The target is UDP-N-acetylmuramoylalanine--D-glutamate ligase from Alicyclobacillaceae.

Target sequence, possibly a single domain: MGIVIVEVCDVNPASALDLEQLEEDNPGVSAIRTPCLSNCTMCASTPYAYVNGELIAHEDRETLWTMIKAAVEQELQAWNSEL

Starting minibinder: MSEPIIDRYIRRFKEEFADFAGSPNYREILDKMEKKFAKQIAKVKKRGNKTPAAKIRLKLLELFLKLVKKMKKKLN

Modelled complex:
């Protein structure tokens, strides 16, 4: 069990990723789509997400998806290994 | 208290620690968890909690720390 929160802006290309599948496959993960982050630097054009507050970004959405899954796995493994 | 995500994590936390209550290492586990939660709270506060997800994570960590301290008081 862990606390992994993935955060994506509604207007960002990353919002189209299958975050629901991520939650289903990883019980310690919750994904939040936020309608307004007031962050214009990457918001509509560069895919990005936060995983437990760590910014992850990539020009390619599918590459970002792979990076998100890897970051989630790392956080869950670190959390579980401490128990 | 107000968000479904918080309720989900609190329920899972209580279920997992209820299973641990009979463990021979229960006191040691609680000590480690208290220190772990305290460290993570400090990291979140240092970075700044400006997004909804960061606020939720901080609230969860603080609630978990409170629960661990309560469980340790029962063992005393």
């Amino acid at each position: 069990m862990g606390i992994v929160i993935v955060e994506v802006c509604d207007v960002n290309p990353a919002s189209a990723l299958d975050l629901e599948q991520l939650e289903e496959d990883n019980p310690g993960v919750s994904a939040i789509r936020t309608p307004c982050l007031s962050n214009c630097t990457m918001c509509a054009s560069t895919p990005y997400a936060y995983v437990n507050g760590e910014l992850i970004a990539h020009e390619d959405r599918e590459t970002l998806w792979t990076m998100i899954k890897a970051a989630v796995e790392q956080e869950l493994q670190a959390w579980n290994s401490e128990l | 208290m107000s968000e479904p995500i918080i309720d989900r994590y609190i329920r899972r936390f209580k279920e997992e620690f209820a299973d641990f209550a009979g463990s021979p290492n229960y006191r040691e586990i609680l000590d480690k968890m208290e220190k772990k939660f305290a460290k993570q709270i400090a990291k979140v506060k240092k970075r700044g909690n400006k997004t909804p997800a960061a606020k939720i994570r901080l609230k969860l960590l603080e609630l978990f720390l409170k629960l661990v301290k309560k469980m340790k008081k029962k063992l005393n």

All structures here, and all gains, losses and ties, are computed rather than measured.

The first mutant makes two replacements in the binder, M33I in helix 2 and A53P in helix 3, and the predicted effect is negative. In the starting design, our parent, M33 only grazes target L83, while A53 rests on target I5 and E7 and hydrogen-bonds to E7 through its backbone. Proline has no backbone NH, which could break that bond, but the mutant yields no reliable pose to check. Neither replacement is kept.

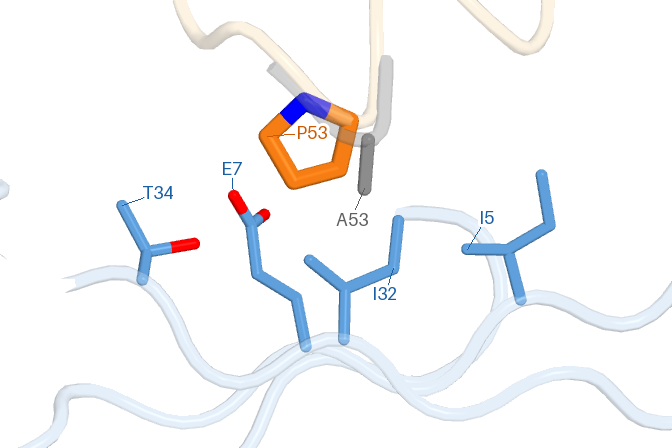
A53P overlaid on the parent's pose near target I5 and E7, with the old side chain gray, the new one orange and target residues blue. Here and below, any dashes link polar atoms that lie close in one sampled model; the text counts only contacts that most of the models share.

K36I, in helix 2, is predicted to improve binding. The lysine lies against target W79 and E82 and hydrogen-bonds to the W79 backbone. Isoleucine gives up that bond, keeps both neighbors and adds target L83, so a branched hydrocarbon probably suits this greasy patch better. Elsewhere, binder N49 and R57 gain bonds to the target backbone, while R47 loses one and Q40 leaves target W79. This mutant becomes the parent.

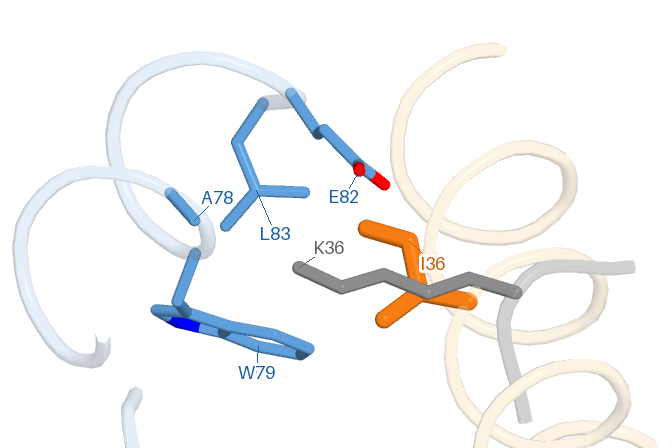
K36I beside target A78, W79, E82 and L83.

With R8K in helix 1 and A53G in helix 3, predicted affinity increases. K8 keeps the arginine's hydrogen bond to target S30 and adds bonds to the backbone of target P27 and V29. Binder G53 retains the backbone bond to target E7 but loses alanine's packing, and nearby P52 and I56 also lose packing. The new bonds may outweigh those losses, though the replacements cannot be judged separately. Both carry forward.

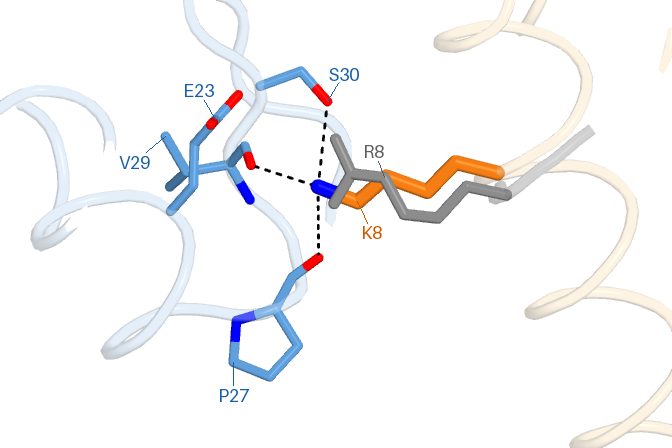
R8K with target E23, P27, V29 and S30.

Combining F13Y in helix 1 with T51V in the loop before helix 3 gives a strongly negative predicted effect. In the parent, F13 sits against target M1, and T51 touches target L37 and hydrogen-bonds to target E7. Valine removes a bonding hydroxyl, while tyrosine adds one at a nonpolar contact. Either could hurt, but no dependable pose emerges, and the parent stays.

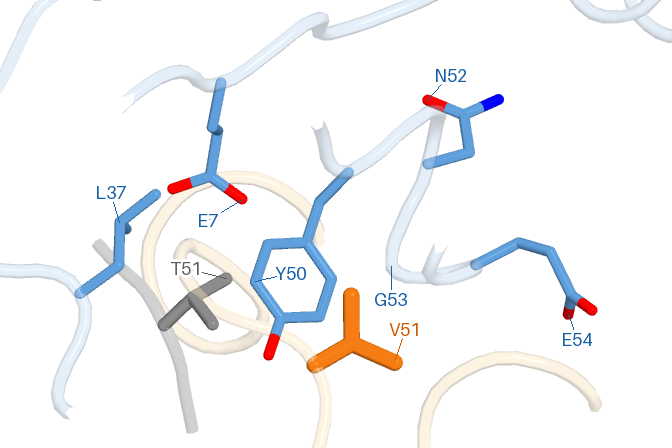
T51V overlaid on the parent's pose near target E7, L37 and Y50.

The F37M and G53K mutant underperforms badly in silico and is dropped. It removes the aromatic ring that meets target W79 and puts a long, charged chain where the binder backbone approaches target E7. Lost packing and crowding are both plausible, though there is no trustworthy structure to confirm either.

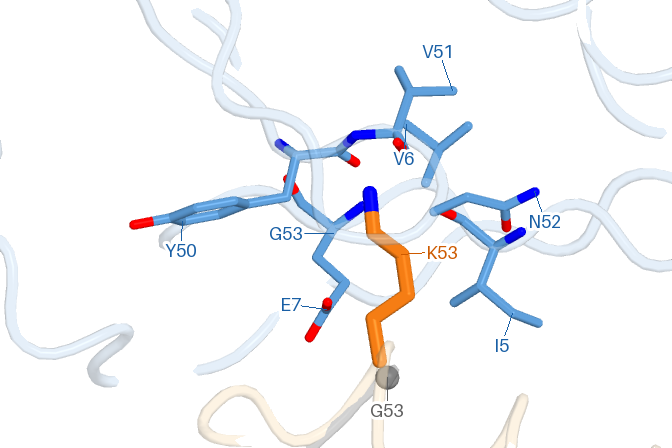
G53K overlaid on the parent's pose near target I5, E7, Y50 and N52.

A54I, in helix 3, leaves predicted affinity about the same. Alanine just brushes target E7, whereas isoleucine reaches target N52 and G53, and binder L61 picks up target I3. The added contact brings no clear benefit, so the parent keeps alanine.

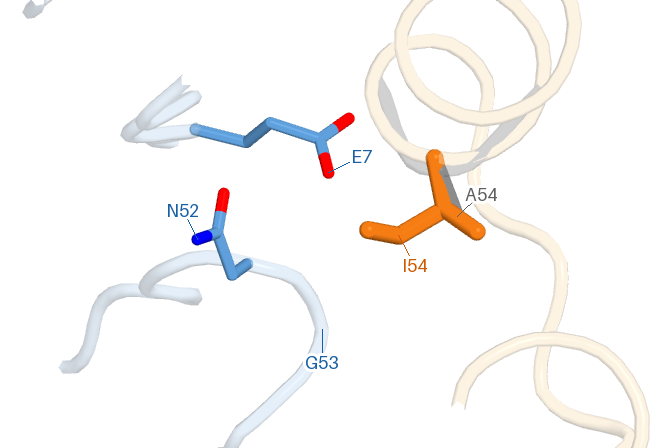
A54I beside target E7, N52 and G53.

M1S at the binder's N-terminus and K39R in helix 2 are together predicted to improve binding greatly. Neither residue at position 1 makes lasting contact with the target, and both residues at 39 form a salt bridge with target E82. Arginine's broad guanidinium group might pair better with the carboxylate, but the contacts do not explain so large a gain or say which replacement supplies it. Both enter the parent.

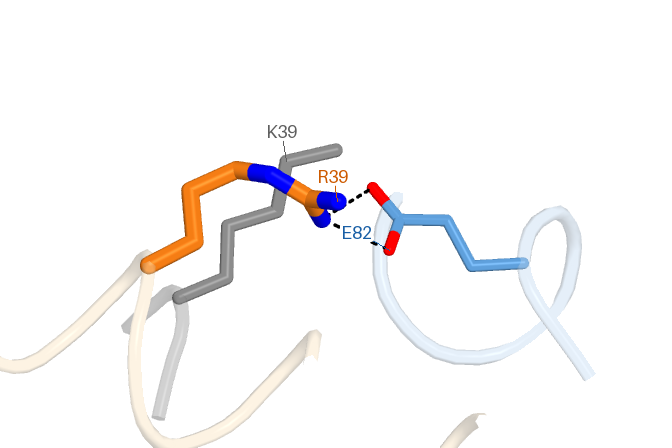
K39R with target E82.

Pairing A54I with R57M, also in helix 3, decreases predicted affinity. I54 again meets target N52 and G53. Methionine still touches target I3 and N52 but loses arginine's hydrogen bonds to them and its contact with target I5. Binder I36 also slips off target W79, and L60 off target I3. New contacts from binder K32, T51 and I56 apparently do not compensate, and the pair is discarded.

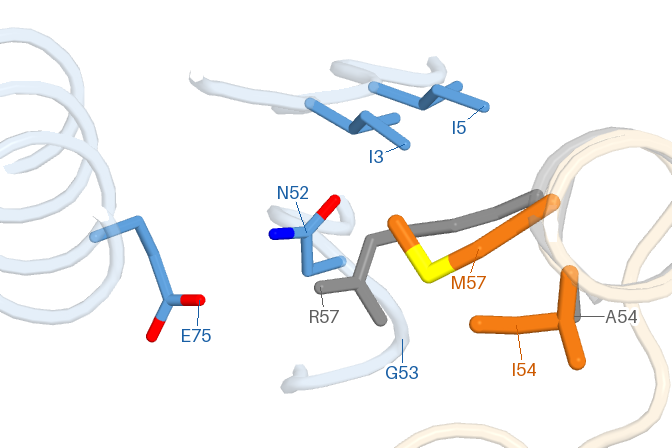
R57M and A54I among target I3, I5, N52 and G53.

A54I with L60I is predicted to impair binding, leaving the parent in place. I54 makes the same contacts as before, and position 60, farther along helix 3, stays against target I3. Binder Q40 and R47 gain contacts, while K8 loses its bond to target P27 and T51 leaves target L37. These mixed shifts offer no clear cause.

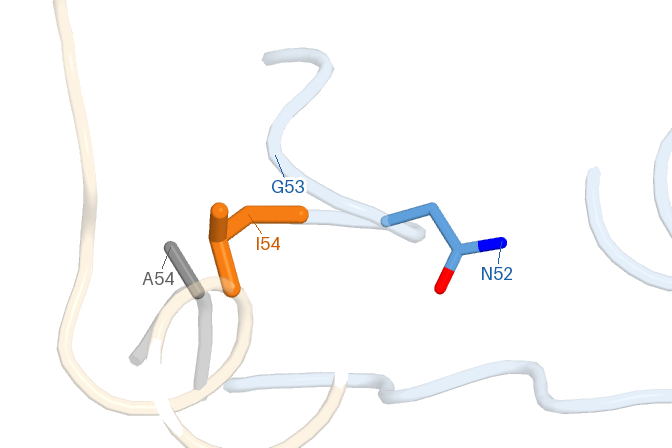
A54I next to target N52 and G53.

For P52E, at the start of helix 3, the predicted effect is roughly neutral. Proline only skims target E7, T34 and L37, and glutamate is similarly loose beside target E7, I32 and T34. Such a peripheral position seems able to tolerate a charge. The replacement is not kept.

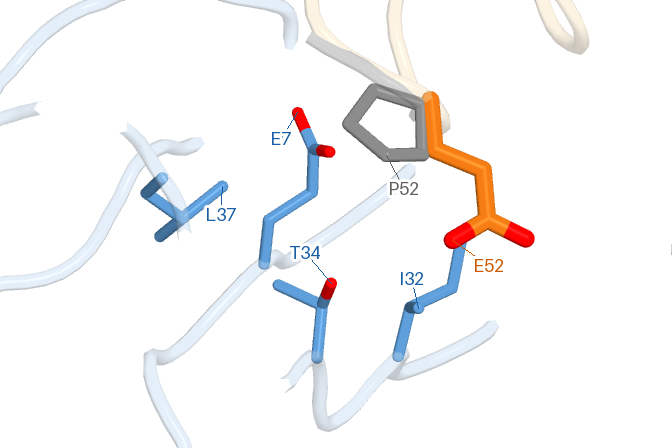
P52E near target E7, I32, T34 and L37.

Predicted affinity decreases sharply with F13H and I36S. The binder adopts a different pose: position 13 moves from target M1 to E7 and T34, and position 36 abandons target W79, E82 and L83 for P35. Making two hydrophobic contacts more polar at once probably undermines the original arrangement. The parent stands.

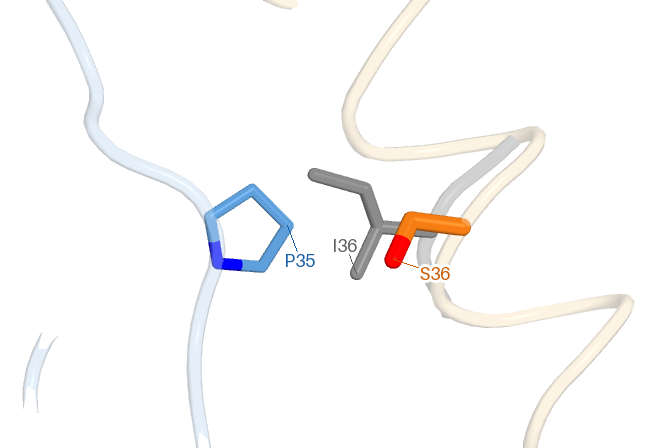
I36S near target P35, with the parent overlaid on the mutant's pose.

L60I on its own underperforms in silico and is set aside. Both side chains touch target I3, so the contacts do not explain the loss. Isoleucine branches closer to the backbone and may fit this helix less comfortably. The result suggests that L60I also drove the decline when paired with A54I.

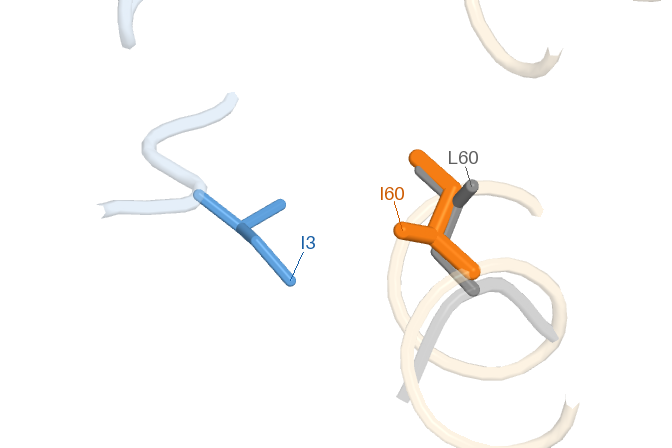
L60I against target I3.

The combination of I36F and G53Y is predicted to impair binding severely. F36 keeps target W79 and E82 but trades L83 for A78. Y53 retains the backbone bond to target E7 and spreads across target I5, E7 and I32, while binder N49 loses its bond to target G53. The bulky rings may strain the fit even as they add contacts. Neither is carried forward.

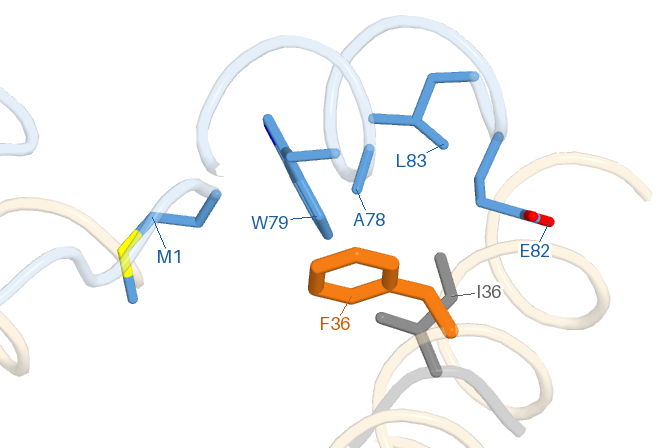
I36F among target M1, A78, W79, E82 and L83.

Y9T in helix 1, together with G53A, produces a large decrease in predicted affinity. The tyrosine nestles among target M1, I3, G28 and S30 and hydrogen-bonds to target V4, G28 and S30, whereas threonine hardly reaches S30. Alanine at 53 keeps the backbone bond to target E7 and was accommodated in the starting design, so losing tyrosine is the likelier cause. The parent is unchanged.

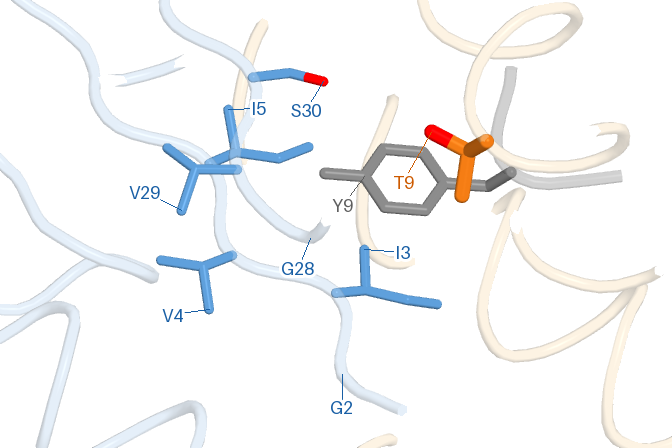
Y9T with target I3, V4, G28 and S30.

R57M alone performs about as well as the parent in silico and is not adopted. The hydrogen bonds to target I3 and N52 disappear, but methionine holds on to target I3 and I5. Binder Q40 and I56 gain packing as L60 loses it. Nonpolar contact may therefore be enough at 57. In the earlier pairing with A54I, methionine also lost target I5, which might account for the difference.

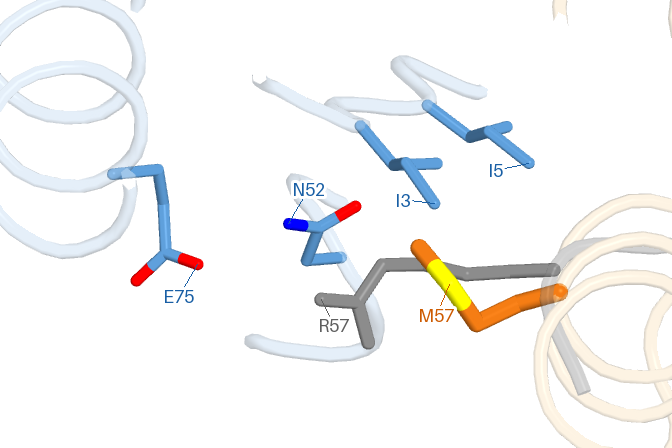
R57M near target I3, I5, N52 and E75.

A54I, now made alone in the parent carrying S1 and R39, has essentially no predicted effect. It again exchanges a faint touch on target E7 for packing against target N52 and G53, a loop that seems to offer little reward for extra hydrocarbon. Alanine stays.

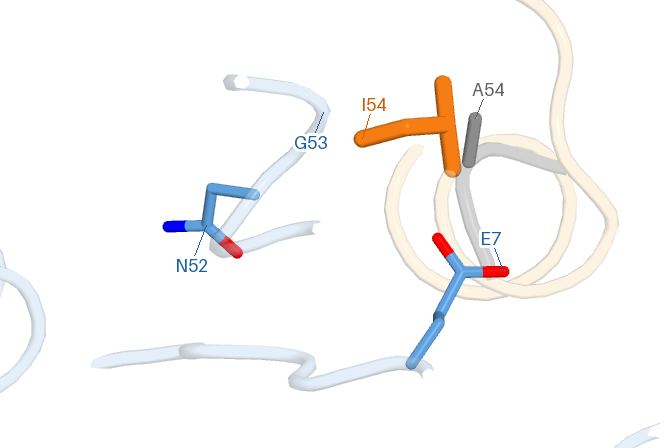
A54I with target E7, N52 and G53.

The best design overall carries M1S, R8K, K36I, K39R and A53G. It far outperforms the starting design in silico, and its interface is predicted with confidence.

Final sequence: SSEPIIDKYIRRFKEEFADFAGSPNYREILDKMEKIFARQIAKVKKRGNKTPGAKIRLKLLELFLKLVKKMKKKLN

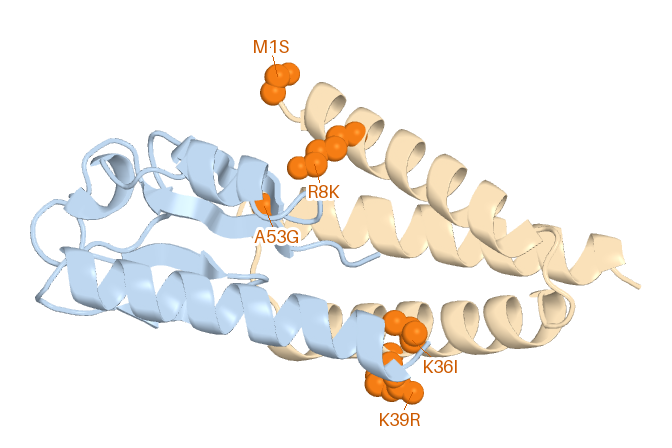
The final complex, with the target pale blue, the binder pale orange and side chains that differ from the start as orange spheres.

The predictions favor a binder that engages this target with all three helices. In helix 1, they favor tyrosine at 9, which combines packing with hydrogen bonds around target I3, V4, G28 and S30. Beside it belong a hydrogen-bond donor such as lysine at 8 and a nonpolar ring at 13 against target M1. In helix 2, isoleucine at 36 suits target W79 and L83 and is the only replacement to show a gain by itself. The best design backs it with phenylalanine at 37 on target W79 and arginine at 39 opposite target E82.

Near the start of helix 3, the favored arrangement offers target E7 a hydroxyl from position 51 and a backbone bond from a small residue at 53. Farther along, target I3 and I5 accept a long side chain at 57, either arginine or methionine, and leucine is preferred to isoleucine at 60. Binder positions 52 and 54 tolerate the single replacements tried, although A54I and R57M combine poorly. On the less certain evidence of double mutants, the predictions argue against shrinking Y9, making 13 and 36 polar, or putting proline or a large side chain at 53.